# Substitutions in a minibinder against a Xanthomonas RES family NAD+ phosphorylase

The target is a RES family NAD+ phosphorylase from Xanthomonas: MSEFWRISAHKGHDGIGGLYVSGRWHSVGRHIVYSAEHPALALVETMAHLDLSLDDVPTNLMLFKIEIDTSLPTAVPHLPNGWQANQPMTRKIGDSWLKSANEPLLKVPSAILPHTTNIIVNPQHPAILSGGLIEISREPIWIDPRFLR

The starting binder is: SSSEVRDVNVALSALLYLALAKREGLDQVPAYEEMAEVFRRNIRDPEAREILLAVLENLKREAERRQ

Here is the predicted structure of the unmutated complex.
Amino acid sequence: MSEFWRISAHKGHDGIGGLYVSGRWHSVGRHIVYSAEHPALALVETMAHLDLSLDDVPTNLMLFKIEIDTSLPTAVPHLPNGWQANQPMTRKIGDSWLKSANEPLLKVPSAILPHTTNIIVNPQHPAILSGGLIEISREPIWIDPRFLR
Amino acid sequence: SSSEVRDVNVALSALLYLALAKREGLDQVPAYEEMAEVFRRNIRDPEAREILLAVLENLKREAERRQ
């Protein structure tokens, strides 16, 4: 089991948020969990995904510390140059990976900091449902209003 | 709360300051430099500080290319 980090307003790890919004690696209607190797990276990834305006800032974000069994089968896709700007392609990769259900894990570089790695999890995969992902802790995070003046 | 949460809250606030500065039409490069100094002074975990400073540098370089 290796330590990973997730920031989300959803309090479970069943990936239900993916049913309602798309992301870089999935089309809307998919159960999916995004995680990062460091809490600072989890934050940077979350800010990139939220498409924030100051009017839409979430007030219920949690920082989750999780453990993932990285010995599980892991897909590592080939990514051509320019992939960071090509979300239709990265969504197709993620959707195909979820549809095949072969590997519970997808290992991808961060679009924001390419030397770092994100682990994407299929929460409905049998290996994940049987304990391949466990929550260690959760803590609320918040915005300091002094930066919004 | 934990030192991880403290560092994340500092970073979250700084990234939103950058978004506000962009919306208000402020020069982006000085804003990134200001937040880099905030991170040097206030982010306590050295690995978190390295990650966050690298992200700001990438954002600053992108803003410079658009000038």

Every structure and binding outcome here is computed rather than measured.

## L12P

How does affinity compare if the binder differs from its starting sequence only by L12P?

Predicted affinity is far lower. In the binder's first helix, L12 nestles among target L43, M47, I141, W142 and I143. With proline, the binder cannot be placed reliably, probably because proline disrupts the helix and removes hydrophobic bulk. The starting design remains the parent sequence, the best so far.

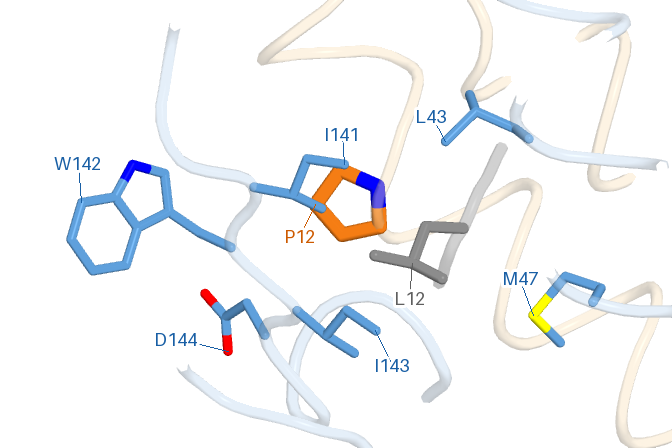
L12P near target L43, M47 and I141 to D144, with the old side chain gray, the new one orange and target residues blue. Dashes in these pictures mark polar contacts in a single prediction; only those that persist from model to model count as bonds in the text.

## I51F

Does I51F hurt or help binding?

It hurts predicted binding greatly. I51, in the binder's third helix, lies against target H38, A40, L41 and L113. Phenylalanine trades H38 for target T116, while binder R23 loses target L54. The ring is hydrophobic but may be the wrong shape here. I51 stays.

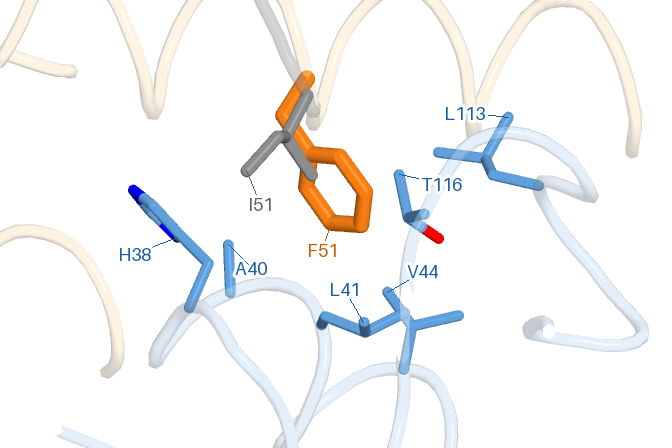
I51F beside target H38, A40, L41, L113 and T116.

## L12D

Does L12D change the binder's hold on the target?

Yes, the modelled hold is much weaker, so leucine stays. Of leucine's target partners, aspartate keeps only L43. A short, charged side chain probably covers this greasy patch poorly and is costly to strip of water.

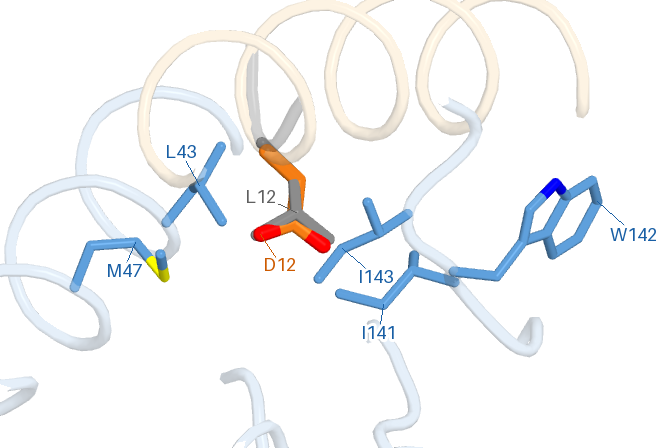
L12D with target L43, M47, I141, W142 and I143.

## N9Q

Would the binder bind better or worse after N9Q?

Neither: predicted binding is similar, and the parent sequence stands. In the first helix, N9 touches target I141 and W142 and hydrogen-bonds to the W142 backbone. The longer glutamine loses that bond but reaches target F147, and binder V38 meets target L148. The gains may offset the loss.

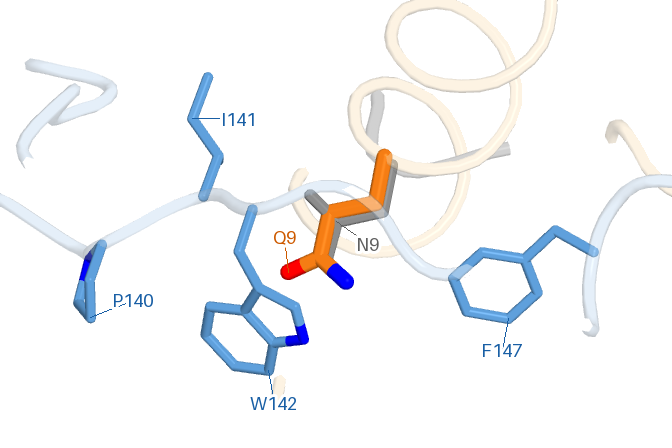
N9Q alongside target I141, W142 and F147.

## D45S

Does D45S leave the target bound more or less firmly?

It is expected to be bound about as firmly. Binder D45, in a loop, hydrogen-bonds to target H38, which serine only grazes. That bond therefore seems dispensable. The substitution is not adopted.

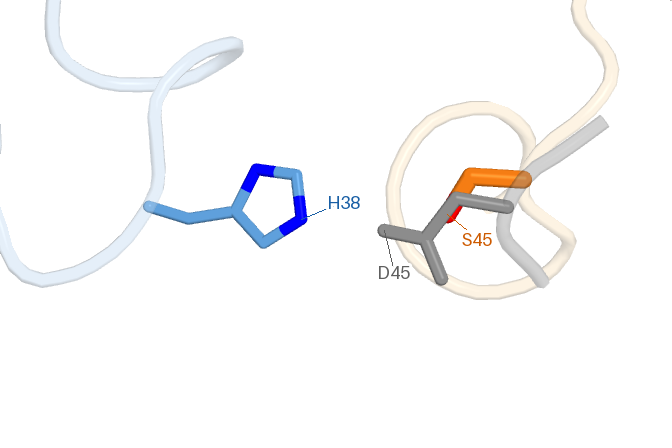
D45S next to target H38.

## I51R

Is I51R harmful or helpful?

It is very harmful in the prediction, and is dropped. Arginine keeps target H38 and forms a salt bridge with target E37, but abandons A40, L41 and L113. Binder R23 also loses target L54. The charge pair apparently cannot replace a snug nonpolar fit.

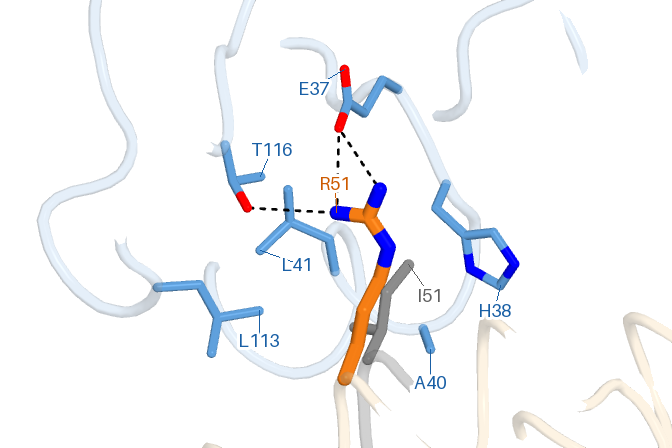
I51R among target E37, H38, A40, L41 and L113.

## I51T

Imagine the parent sequence with only I51T changed. How does its affinity compare?

Computed affinity is far lower, so isoleucine remains. Threonine branches like isoleucine but is smaller and polar. It loses target H38 and scarcely reaches A40, L41 and L113, suggesting that branching without enough hydrophobic bulk is insufficient.

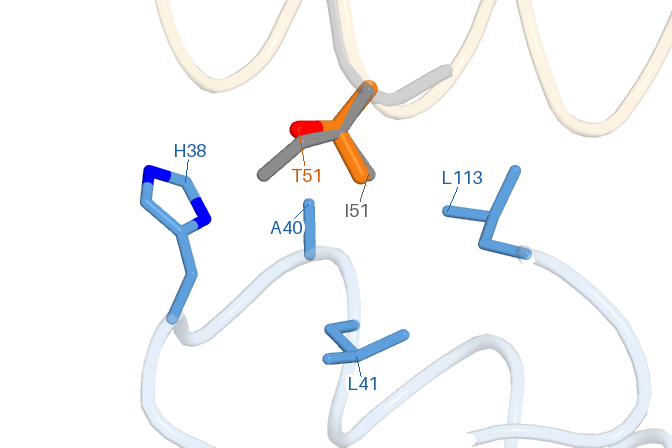
I51T facing target H38, A40, L41 and L113.

## N9S

Does N9S hurt or help binding?

It helps predicted binding, and joins the parent sequence. Serine gives up target I141 but preserves both the contact with W142 and the hydrogen bond to its backbone. Binder V5 gains target L63, and binder R6 gains W142. The smaller side chain may let its neighbours settle closer.

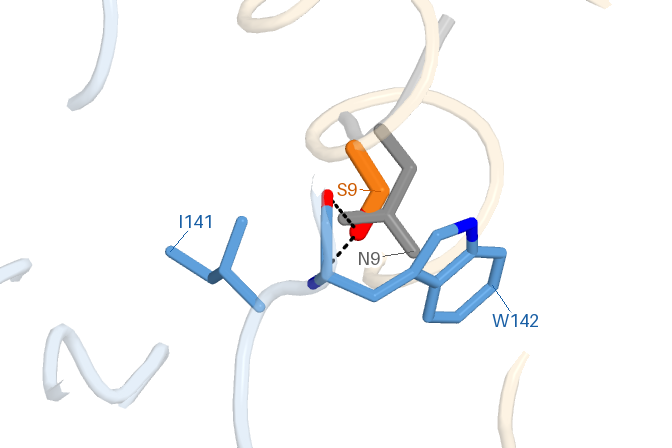
N9S beside target I141 and W142.

## D45N

Does D45N change the binder's hold on the target?

Yes, the predicted hold is reduced, so D45 stays. Asparagine loses the hydrogen bond to target H38, while binder L16 shifts from target L52 to M47. Serine loses the same bond without penalty, so the contacts offer no clear explanation.

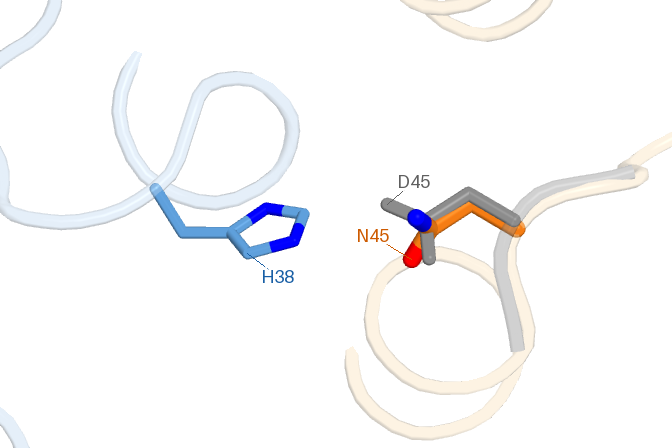
D45N next to target H38.

## L12F

Would the binder bind better or worse after L12F?

Better, by prediction, and L12F is carried forward. In the parent sequence, L12 now touches target L43, M47 and I143. Phenylalanine keeps these and adds P58, L61 and I141, likely filling the hydrophobic patch more completely. Binder V8 also gains target L63, although binder R23 loses a salt bridge to target D55.

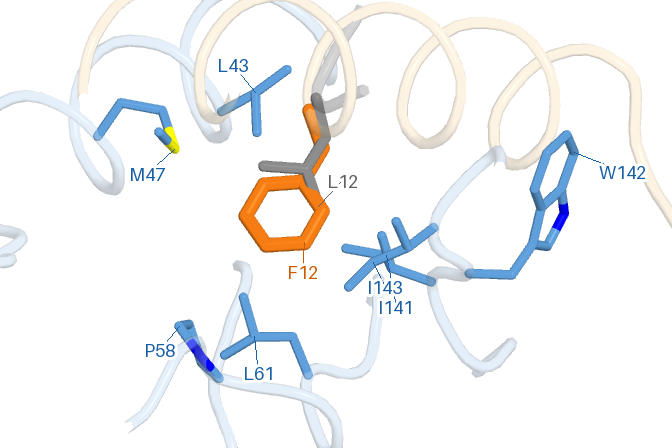
L12F among target L43, M47, P58, L61, I141 and I143.

## I51Q

Does I51Q leave the target bound more or less firmly?

Less firmly, as modelled, and the parent sequence is unchanged. Glutamine retains target L113 but loses H38, A40 and L41. Its flexible, polar side chain seems a poor match for this largely nonpolar surface.

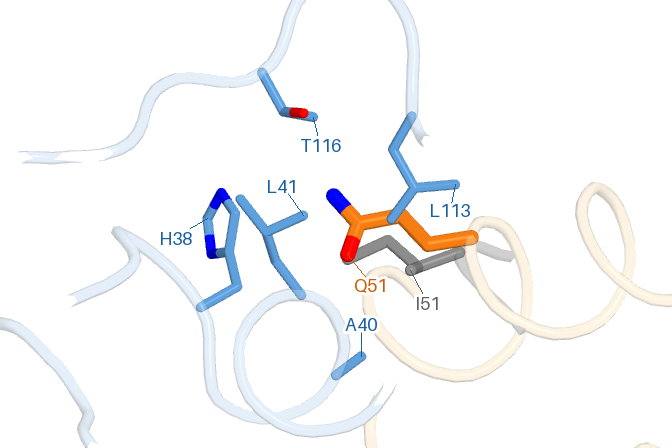
I51Q near target H38, A40, L41 and L113.

## S9Q

Is S9Q harmful or helpful?

It is predicted to be harmful, so S9 stays. Glutamine moves the backbone hydrogen bond from target W142 to P140 and touches I141. Binder V5, R6 and F12 lose target I141, W142 and P58, respectively. Glutamine roughly matches asparagine in the earlier trial, so both may be bulkier than is ideal here.

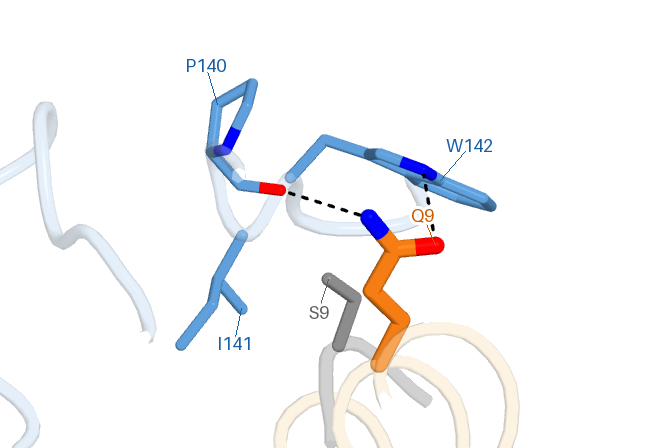
S9Q alongside target P140, I141 and W142.

## V5W

How does affinity compare if V5W alone is added to the parent sequence?

Expected affinity is lower, and valine is retained. In the first helix, V5 meets target L63, E139 and I141. Tryptophan loses I141 but adds target W5, S137 and R138, plus hydrogen bonds to the L63 and E139 backbones. Binder S2, however, loses its hydrogen bonds to E139. The large ring may displace the start of the binder, costing more than it gains.

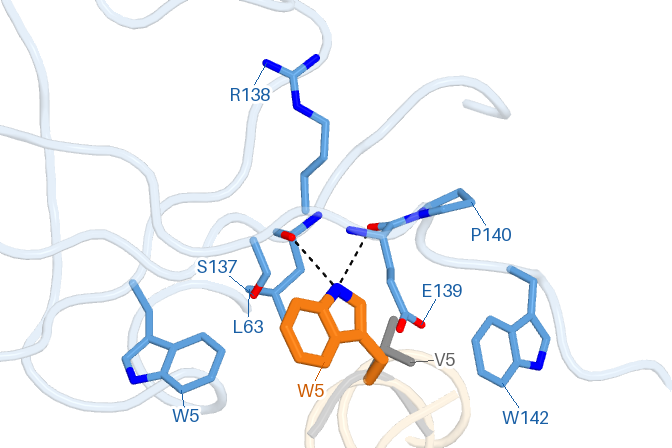
Binder V5W with target W5, L63, S137, R138 and E139.

## E4M

Does E4M hurt or help binding?

It hurts computed binding, and is set aside. Early in the first helix, E4 rests against target W5 and P39. Methionine keeps only P39, and binder V38 loses target F147. Greater hydrophobicity apparently does not make up for those contacts.

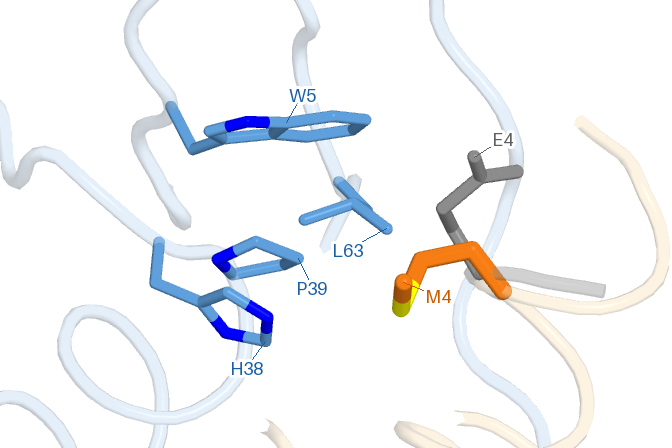
E4M beside target W5 and P39.

## V55Y

Does V55Y change the binder's hold on the target?

Yes, the predicted hold becomes firmer, and V55Y enters the parent sequence. In the third helix, V55 touches target V44 and L113. Tyrosine keeps V44 and exchanges L113 for M47 and I112, while binder R23 gains target L52. Reaching M47 plausibly extends the hydrophobic cluster around binder F12 and L15.

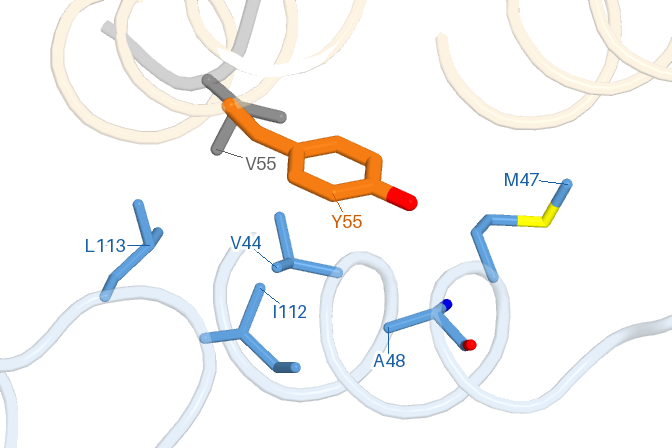
V55Y among target V44, M47, I112 and L113.

## L15V

Would the binder bind better or worse after L15V?

Worse, by prediction, so leucine stays. From the first helix, L15 spans target L43 and M47, whereas valine reaches only M47. Binder R23 moves from target L52 to L54, which binder L20 also meets. Valine's shorter reach and lower helix preference may both contribute.

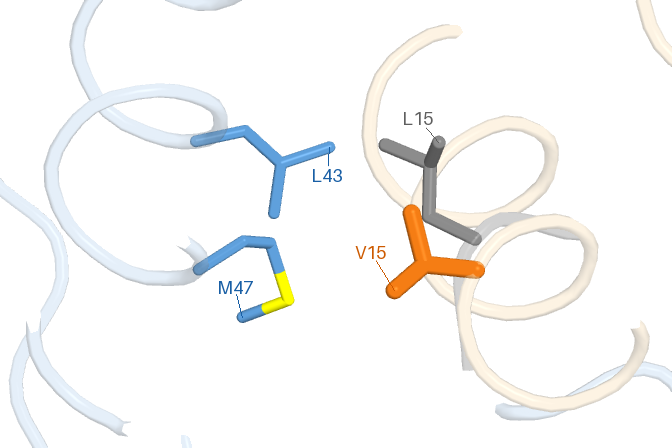
L15V facing target L43 and M47.

## A11M

Does A11M leave the target bound more or less firmly?

Less firmly, as computed, and alanine is kept. In the first helix, A11 only brushes target L43. Methionine engages target A40 and L43, but binder L52 loses A40 and binder Y55 loses target M47. Binder E47 also comes near the like-charged target E37. The added bulk probably nudges the third helix aside.

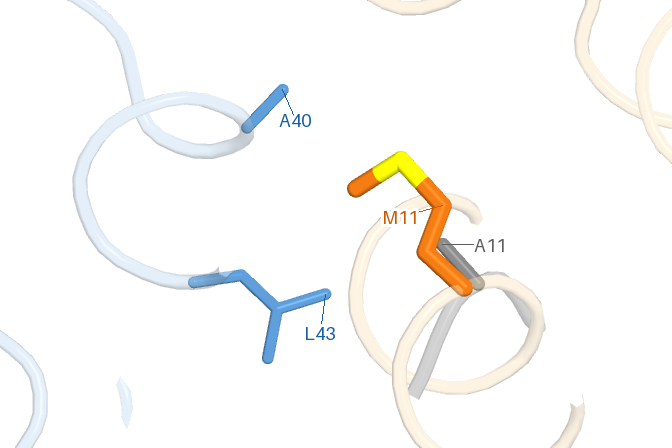
A11M near target A40 and L43.

## N9S+L12F+V55Y

Which design is best overall?

It carries N9S+L12F+V55Y and is predicted to bind far better than the start, with a confidently modelled interface. Its sequence is: SSSEVRDVSVAFSALLYLALAKREGLDQVPAYEEMAEVFRRNIRDPEAREILLAYLENLKREAERRQ

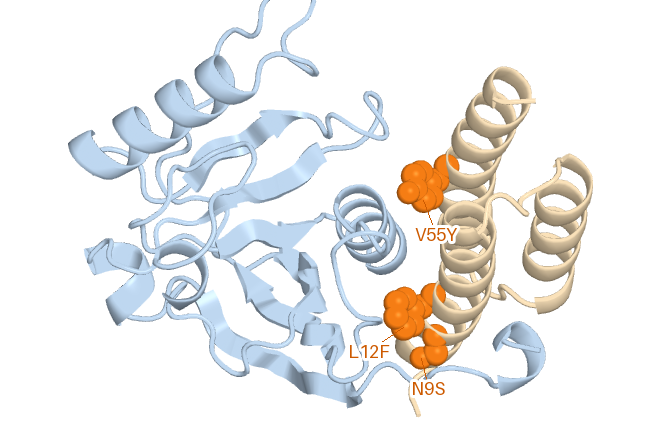
The whole final complex, with the target pale blue, the binder pale orange and the side chains of N9S+L12F+V55Y as orange spheres.

What does this target want from a binder?

The predictions favor well-fitted hydrophobic cover around target L43, M47, I141 and I143. On the binder, that means an aromatic ring at position 12, leucine's reach at 15 and tyrosine at 55. Isoleucine at 51, against target H38 and A40, outperforms every replacement tried. Along target E139 to W142, they favor a compact valine at binder position 5 and a small serine at 9 that bonds to the target backbone. Binder E4 is worth keeping, while position 45 accepts aspartate or serine.

They disfavor proline or aspartate at binder position 12, phenylalanine or polar side chains at 51, asparagine at 45, methionine at 4, and extra bulk at 5, 9 or 11, where new contacts can come at the expense of those made by neighbouring residues.